# Reshaping a Nanobody Interface on an HxlR-Family Regulator

The target is a transcriptional regulator of the HxlR family from Negativicutes; the sequence shown may be one domain of it.

Target sequence: MIHFDGKTYDCPFDCFLAVLKGKWRTDLLLALSAHPCHFRELQRTLPGISAKVLTENLRILERNHLMERREQDVPSGMVEYRLSPEGKQLVQVMEQINQWVERCLG

Starting nanobody, the first parent sequence: QVQLQESGGGLVQPGGSLRLSCIASGRTSSIFGMGWFRQVPGKERTFVSGINWGLGATYYVNSVKGRFTISRDRAKNTVYLQMNSLKPEDTAVYYCAAWLIDETDPYWGQGTQVTVSS

This is the structural model for those sequences.
């Protein structure tokens, strides 16, 4: 049994697809793979995302151990979001899939 | 553990160029990415440019696009930042950063001063 975001999956690949499903999830993971980001940086990088939707997606990633928050309080209130080791491994898989698609289907 | 050694900073006039280098040592086989940040006294460190270690994808903050170019040499475990058309606003301490695949927090170099002034 594999768990992601309150759901269970028998097939590991179905879970993988669920992790990447959604309008913003892959774009958010890729933005975080470039460098750790503050909230406003992510909003600028993901045009059209609302603060509510960005917050929701960040909570999903954090809750599922793909992303970690770092609270740096000088200046006060600055939160930095960083990929966890698990998140970085996921992005590496995504990049290999992109490379295969470009090479074989492009 | 990874150690980072920057070089290439200095004093230049507006419109000039500098090339920064950063050599990584230690657990270099685990590098996921490397990049450059900069810090002006009294302000937080901010992202300048980064490069994915495997596939070589590059990233830039908007204020340096078209002027700065990041590159890597994996055989030498080195990242470079070619800085052209420098402006006084680029004056800062530039820090090399590295992200390892198996750790959340980055490693930082000691910093190298870049000063753009008449």
């Amino acid at each position: 049994m594999i768990h992601f975001d309150g759901k269970t999956y028998d097939c590991p690949f179905d879970c993988f697809l669920a992790v990447l499903k959604g309008k913003w999830r892959t774009d958010l993971l890729l933005a975080l793979s470039a460098h750790p980001c503050h909230f406003r940086e992510l909003q600028r990088t993901l045009p059209g995302i609302s603060a509510k939707v960005l917050t929701e997606n960040l909570r999903i990633l954090e809750r599922n151990h793909l992303m970690e928050r770092r609270e740096q309080d000088v200046p006060s209130g600055m939160v930095e979001y960083r990929l966890s080791p698990e998140g970085k491994q996921l992005v590496q898989v995504m990049e290999q899939i992109n490379q295969w698609v470009e090479r074989c289907l492009g | 553990q990874v150690q980072l050694q920057e070089s290439g900073g200095g004093l230049v006039q507006p419109g000039g160029s500098l090339r920064l280098s950063c050599i990584a040592s230690g657990r270099t086989s685990s590098i996921f990415g490397m990049g450059w940040f900069r810090q002006v006294p009294g302000k937080e460190r901010t992202f300048v440019s980064g490069i994915n270690w495997g596939l070589g994808a590059t990233y830039y903050v908007n204020s340096v696009k078209g002027r700065f170019t990041i590159s890597r040499d994996r055989a030498k475990n080195t990242v470079y930042l070619q800085m052209n058309s420098l402006k006084p606003e680029d004056t800062a301490v530039y820090y090399c950063a590295a992200w390892l695949i198996d750790e959340t927090d980055p490693y930082w170099g000691q910093g190298t001063q870049v000063t753009v002034s008449s």

Structures and binding changes alike were computed, the latter judged from a structure prediction model's confidence in the interface, and nothing was measured in the lab. Residues are numbered sequentially along each chain.

## The CDR3 loop

The first step made the mutation Asp102→Gln in CDR3. Regarding the target, the Asp102→Gln variant was predicted to be a worse binder than the parent sequence. Asp102 had only grazed the target's Pro85, and Gln102 grazed Pro85 and Gln89. The larger changes were nearby: the binder's Phe32 gained packing on Leu83, while its Ile101 lost packing on Lys88 and Gln89. That lost packing probably outweighed the gain. The parent sequence stayed as it was.

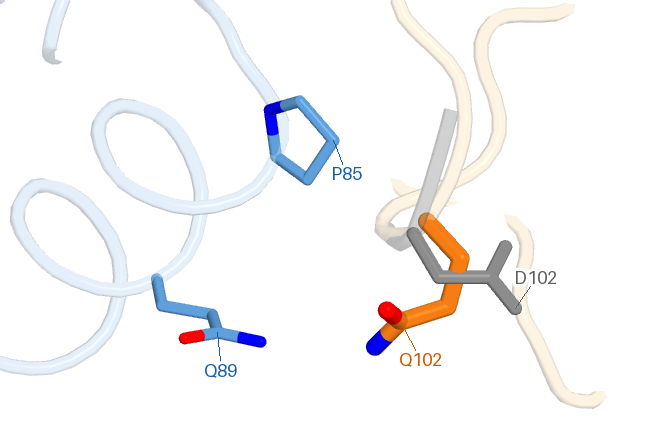
Asp102→Gln, with the old side chain in gray, the new one in orange and the target's Pro85 and Gln89 in blue. Throughout, dashed lines are the polar contacts of just the one model drawn; the description keeps to bonds found in a majority of the models.

The next step combined two CDR3 mutations, Ile101→Val and Thr104→Asp. Against the parent sequence, the double variant was predicted to lose heavily on affinity. Ile101 had packed on the target's Lys88, Gln89 and Gln92, while Thr104 had hydrogen-bonded to Glu68 and packed on Glu68 and Arg82. The model placed neither replacement reliably. Valine is slightly smaller than isoleucine, and aspartate brings a negative charge towards Glu68, so either could have hurt; the pair cannot be separated here. Neither was kept.

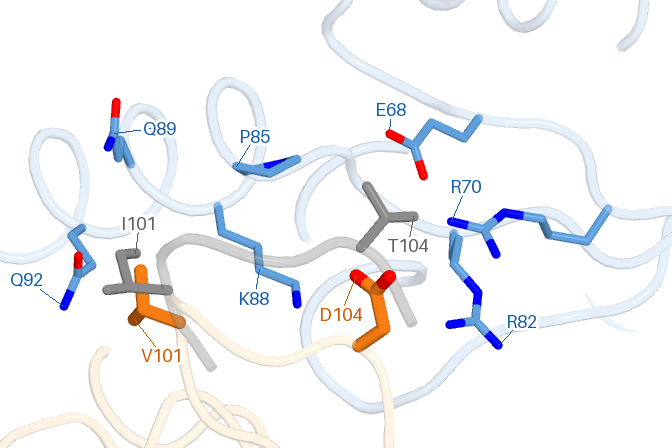
Ile101→Val and Thr104→Asp, shown with target residues Glu68, Arg70, Arg82, Pro85, Lys88, Gln89 and Gln92.

## CDR1 and CDR2 against the helices

This step paired Phe32→Val in CDR1 with Asp102→Ser in CDR3. In the double variant, the interaction with the target was predicted to be weakened. Phe32 had packed on the target's Ser33, Lys88, Val91 and Gln92, a broad contact for one side chain, whereas Asp102 had only grazed Pro85. Neither new residue had a dependable modelled position. Valine is smaller and has no aromatic ring, which may have cost packing, but the share due to Ser102 is unknown. The parent sequence was unchanged.

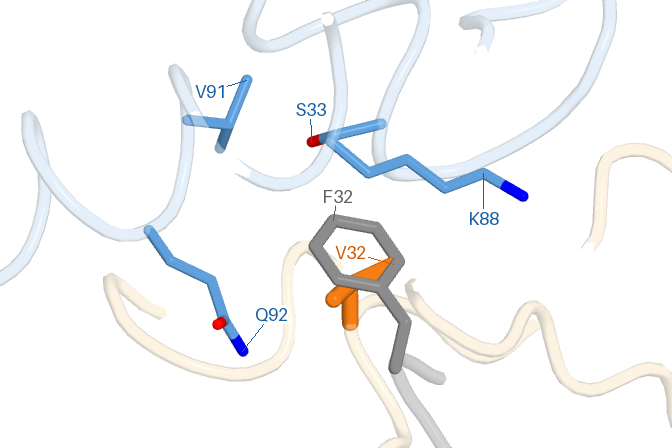
Phe32→Val, shown with target residues Ser33, Lys88, Val91 and Gln92.

Next came Tyr59→Val in CDR2. The predicted outcome of Tyr59→Val for engagement of the target was a large loss. Tyr59 had packed on the target's Ala34, and no trustworthy contact could be read for Val59. The likely reason is size: valine is much smaller than tyrosine and lacks its ring, leaving less surface to cover the small alanine. Tyr59 was retained.

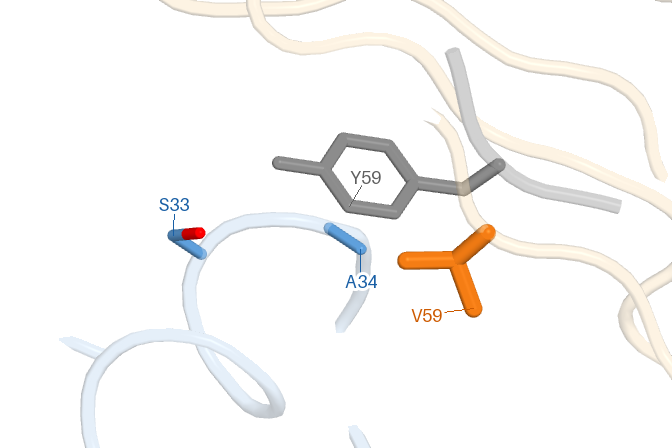
Tyr59→Val, shown with target residues Ser33 and Ala34.

The following step returned to CDR1 with Phe32→Met alone. Regarding the target, the Phe32→Met variant was predicted to be a far worse binder than the parent sequence. The phenylalanine's packing on Ser33, Lys88, Val91 and Gln92 was replaced by a methionine that the model could not settle. Methionine is also greasy and fairly large, so the missing aromatic ring is a plausible cause. Phe32 stayed.

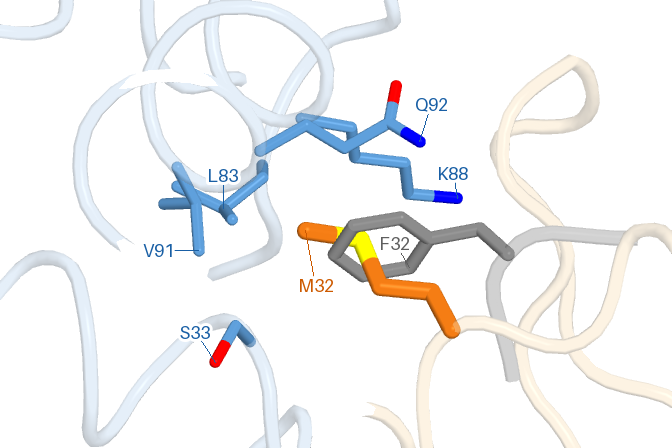
Phe32→Met, shown with target residues Ser33, Leu83, Lys88, Val91 and Gln92.

## The CDR2 tip and its CDR3 neighbours

Two mutations were then made together: Gly54→Arg in CDR2 and Glu103→Ile in CDR3. Against the parent sequence, the double variant was predicted to win on affinity. Gly54 had made no steady contact, while Arg54 lightly touched the target's Gln92 and Gln96. Residue 103 kept its backbone hydrogen bond to Lys88, and the binder's Thr104 gained packing on Ser84. Arginine's long, charged side chain offers reach that glycine lacks, which may have helped, but the gain cannot be divided between the mutations. Both entered the new parent sequence.

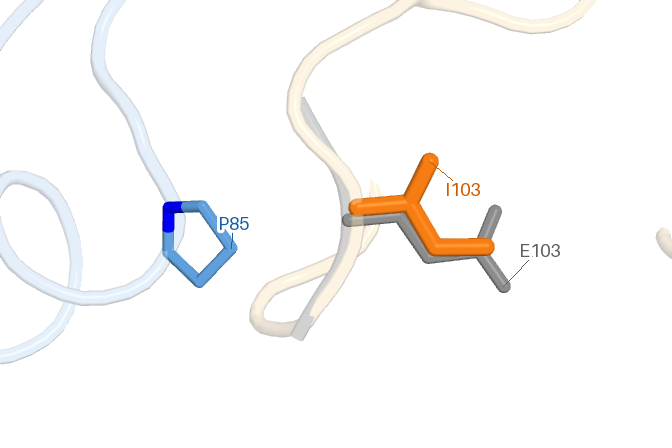
Glu103→Ile, shown with target residue Pro85.

The next step was Thr104→Trp in CDR3. In the Thr104→Trp variant, the interaction with the target was predicted to be greatly weakened. Thr104 had hydrogen-bonded to Glu68 and packed on Glu68, Arg82 and Ser84. Trp104 found no reliable position. Tryptophan is far bulkier than threonine, and probably too large for a spot that the smaller residue had filled. Thr104 was kept.

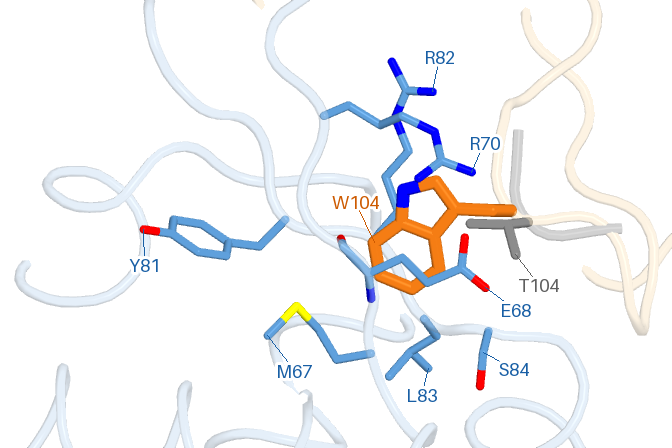
Thr104→Trp, laid onto the earlier design's pose, with target residues Met67, Glu68, Arg70, Tyr81, Arg82, Leu83 and Ser84.

Leu55→Asn in CDR2 followed. The predicted outcome of Leu55→Asn for engagement of the target was an improvement. Leu55 had packed on the target's Glu95, which Asn55 touched only lightly; elsewhere, the binder's framework residue Glu44 gained packing on Met78. A polar side chain probably suits the neighbourhood of a charged glutamate better than a greasy one, even with less contact. Asn55 joined the parent sequence.

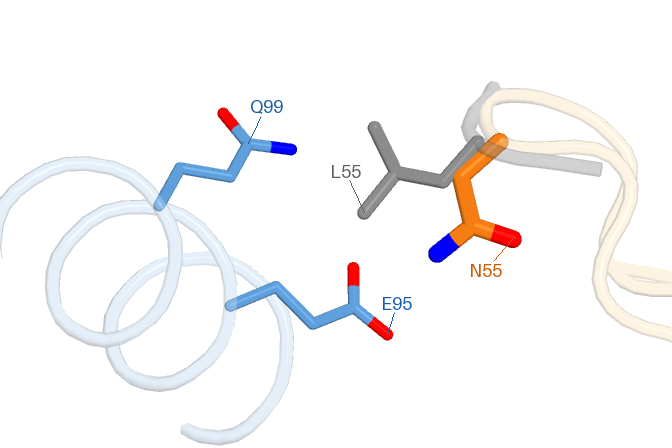
Leu55→Asn, shown with target residues Glu95 and Gln99.

Ala57→Val, also in CDR2, was tried next. Regarding the target, the Ala57→Val variant was predicted to be about as good a binder as the parent sequence. Neither side chain made a steady contact with the target, so the added bulk had little to act on there. Ala57 was kept.

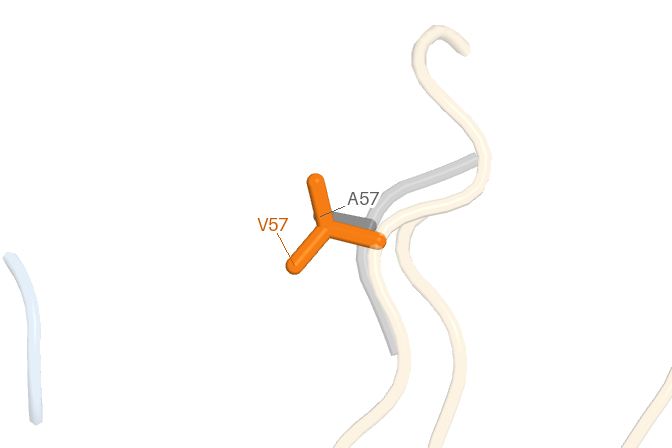
Ala57→Val, where no target residue lies close enough to be drawn.

## CDR3 beside the target's strands

This step lengthened an acidic side chain through Asp105→Glu. Against the parent sequence, the Asp105→Glu variant was predicted to lose on affinity. Asp105 had formed salt bridges with the target's Arg70 and Arg82. Glu105 kept both and packed on Arg70, and the binder's Asn55 gained a hydrogen bond to Glu95. However, the longer residue also came close to Glu68, and repulsion between like charges may have cost more than these contacts gained. Asp105 remained.

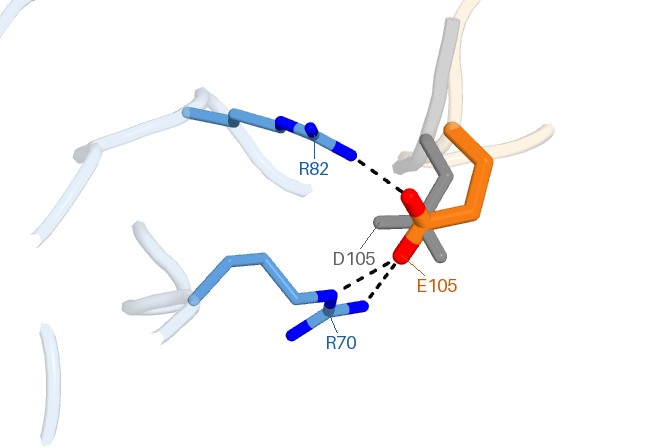
Asp105→Glu, shown with target residues Arg70 and Arg82.

Thr104→Gln came next. In the Thr104→Gln variant, the interaction with the target was predicted to be greatly weakened. The parent's Thr104 had hydrogen-bonded to Glu68 and packed on it and on Arg82; Gln104 had no modelled position worth trusting. Glutamine is polar and able to hydrogen-bond, so its greater length is the likelier problem. Thr104 was retained.

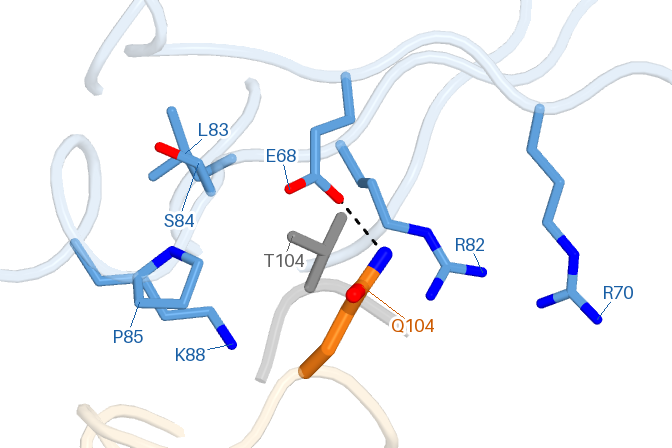
Thr104→Gln, shown with target residues Glu68, Arg70, Arg82, Leu83, Ser84, Pro85 and Lys88.

Trp99→Tyr then changed one aromatic residue for another. The predicted outcome of Trp99→Tyr for engagement of the target was an improvement. Both side chains packed on the target's His35 and Pro36, and the binder's Glu44 lost its packing on Met78. These contacts do not explain the gain, though they show that the smaller tyrosine could preserve the aromatic packing. Tyr99 was carried into the parent sequence.

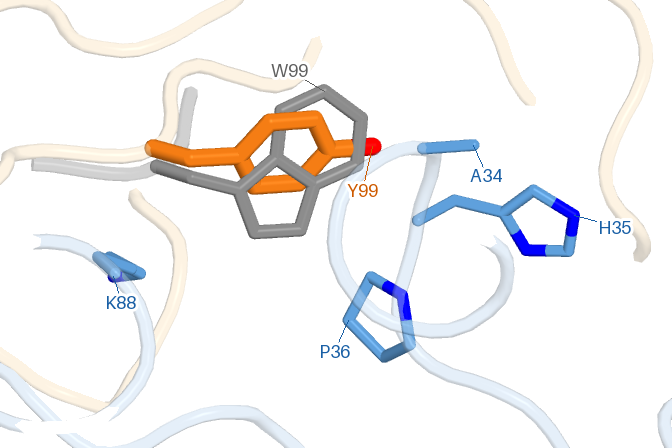
Trp99→Tyr, shown with target residues Ala34, His35, Pro36 and Lys88.

## The CDR2 tip beside Glu95

The next step was Arg54→Lys. Regarding the target, the Arg54→Lys variant was predicted to be about as good a binder as the parent sequence. By now Arg54 packed on Gln92, hydrogen-bonded to that residue's backbone and formed a salt bridge with Glu95, whereas Lys54 only skimmed Gln96. Such a loss of contacts does not explain an even result; the positive charge common to both residues may be what counts. Arg54 stayed.

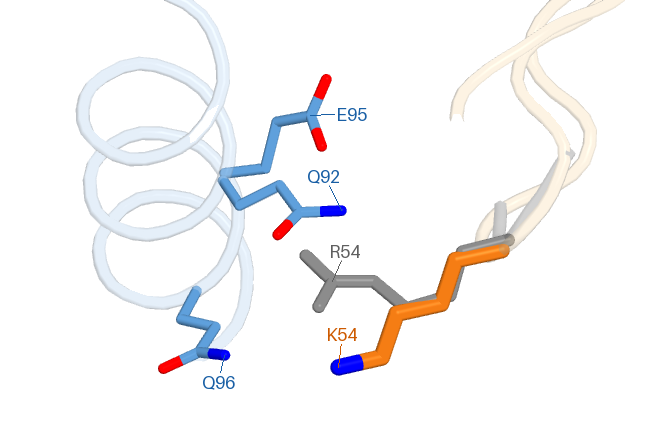
Arg54→Lys, shown with target residues Gln92, Glu95 and Gln96.

Asn55→Thr was tested at the neighbouring position. Against the parent sequence, the Asn55→Thr variant was predicted to tie on affinity. Asn55 had lightly touched Glu95, and Thr55 packed on it. Both residues are small and polar, which may be why they proved interchangeable. Asn55 was kept.

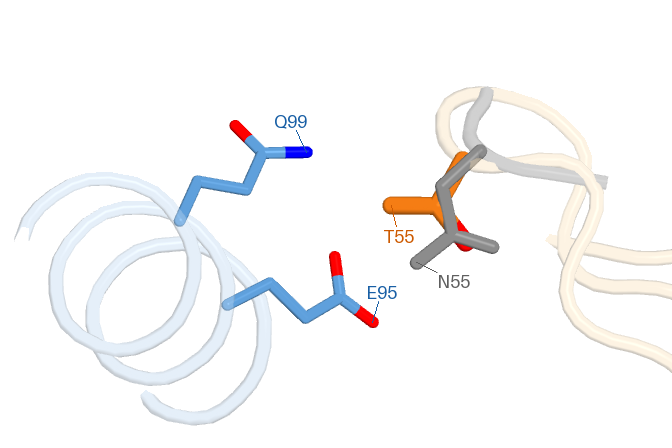
Asn55→Thr, shown with target residues Glu95 and Gln99.

## CDR3 between strand and helix

Thr104→Asp was now made alone. In the Thr104→Asp variant, the interaction with the target was predicted to be greatly weakened. Thr104's hydrogen bond to Glu68 and its packing on Glu68, Arg82 and Ser84 gave way to a residue without a dependable pose. Aspartate is close to threonine in size, so its negative charge beside Glu68 is the likelier cause, despite Arg82 nearby. This mutation was therefore enough by itself for a large predicted loss, while the effect of Val101 in the earlier pair remained unknown. Thr104 stayed.

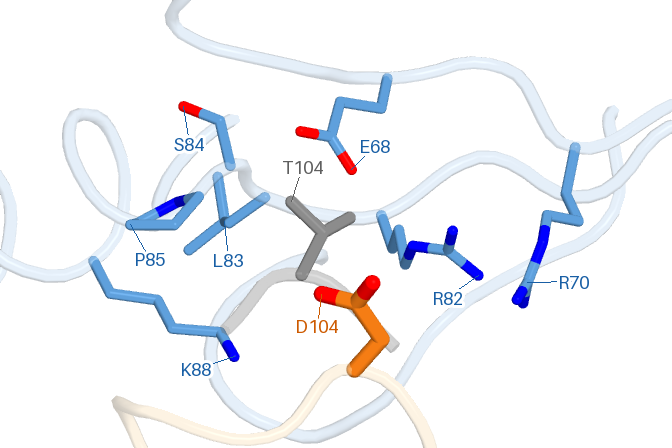
Thr104→Asp, shown with target residues Glu68, Arg70, Arg82, Leu83, Ser84, Pro85 and Lys88.

The next step was Ile101→Asn. The predicted outcome of Ile101→Asn for engagement of the target was a large loss. Ile101 had packed on Lys88, Gln89 and Gln92; Asn101 instead made a hydrogen bond to Gln92. Elsewhere, Tyr99 lost its packing on His35, and Glu44 exchanged a hydrogen bond to His38 for packing on His38 and Met78. Binder Arg45 also gained a backbone hydrogen bond to His38. One polar contact probably could not replace the greasy packing. Ile101 was retained.

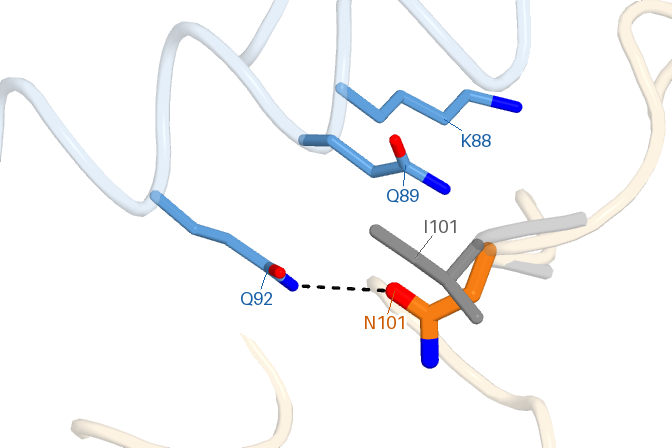
Ile101→Asn, shown with target residues Lys88, Gln89 and Gln92.

Asp102→Gly followed. Regarding the target, the Asp102→Gly variant was predicted to be a far worse binder than the parent sequence. Asp102 had barely met Pro85, and Gly102 could not be placed with confidence. So faint a contact does not account for so large a loss, although the removal of a negative charge may have contributed. Asp102 was kept.

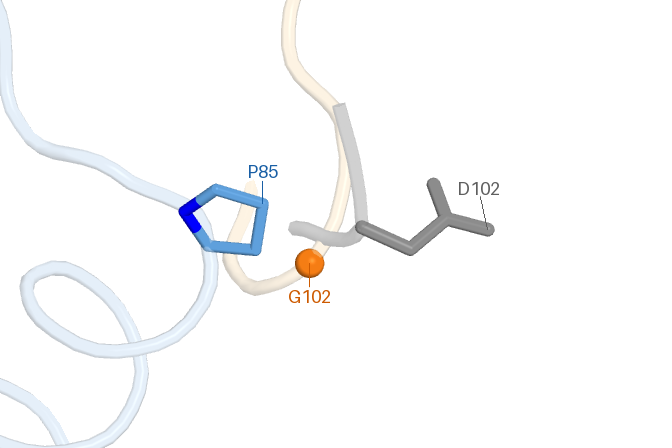
Asp102→Gly, shown with target residue Pro85.

The overall best design was thus the parent sequence carrying Gly54→Arg, Leu55→Asn, Trp99→Tyr and Glu103→Ile. It was predicted to bind far better than the starting nanobody, through an interface modelled with confidence.

Final design: QVQLQESGGGLVQPGGSLRLSCIASGRTSSIFGMGWFRQVPGKERTFVSGINWRNGATYYVNSVKGRFTISRDRAKNTVYLQMNSLKPEDTAVYYCAAYLIDITDPYWGQGTQVTVSS

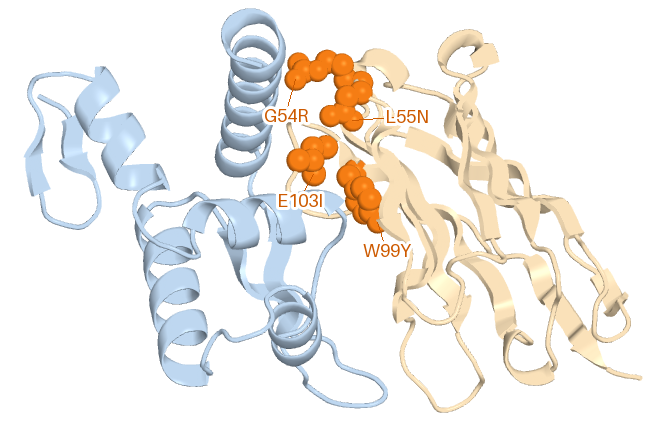
The whole final complex, with the target in pale blue, the binder in pale orange and the side chains that differ from the start as orange spheres.

## What this target wants from a binder

The predictions favor an aromatic residue at three positions. Phe32 covers Ser33, Lys88 and Gln92 in the final model; methionine there was far worse, and valine was worse when paired with Asp102→Ser. Tyr59 rests on Ala34, and valine was a poor substitute. At position 99, against His35 and Pro36, tyrosine was preferred to tryptophan.

In CDR3, position 101 favors a greasy side chain against Lys88, Gln89 and Gln92. Asparagine was far worse; valine was never tested alone. Position 104 favors threonine, small, uncharged and able to hydrogen-bond to Glu68: tryptophan, glutamine and aspartate all brought large predicted losses. Position 105 favors the short acid aspartate, which pairs with Arg70 and Arg82, over the longer glutamate. Asp102 is also best left alone, though its contacts do not show why.

In CDR2, position 55 favors a small polar residue near Glu95, with asparagine and threonine about equal and leucine worse. Position 54 accepts either arginine or lysine, but the benefit over glycine was seen only together with Glu103→Ile, so neither can claim it. Position 57 tolerated valine without a clear change.

What to avoid, then, is extra negative charge near Glu68, bulk or added length at position 104, and the loss of aromatic or greasy packing against the helices.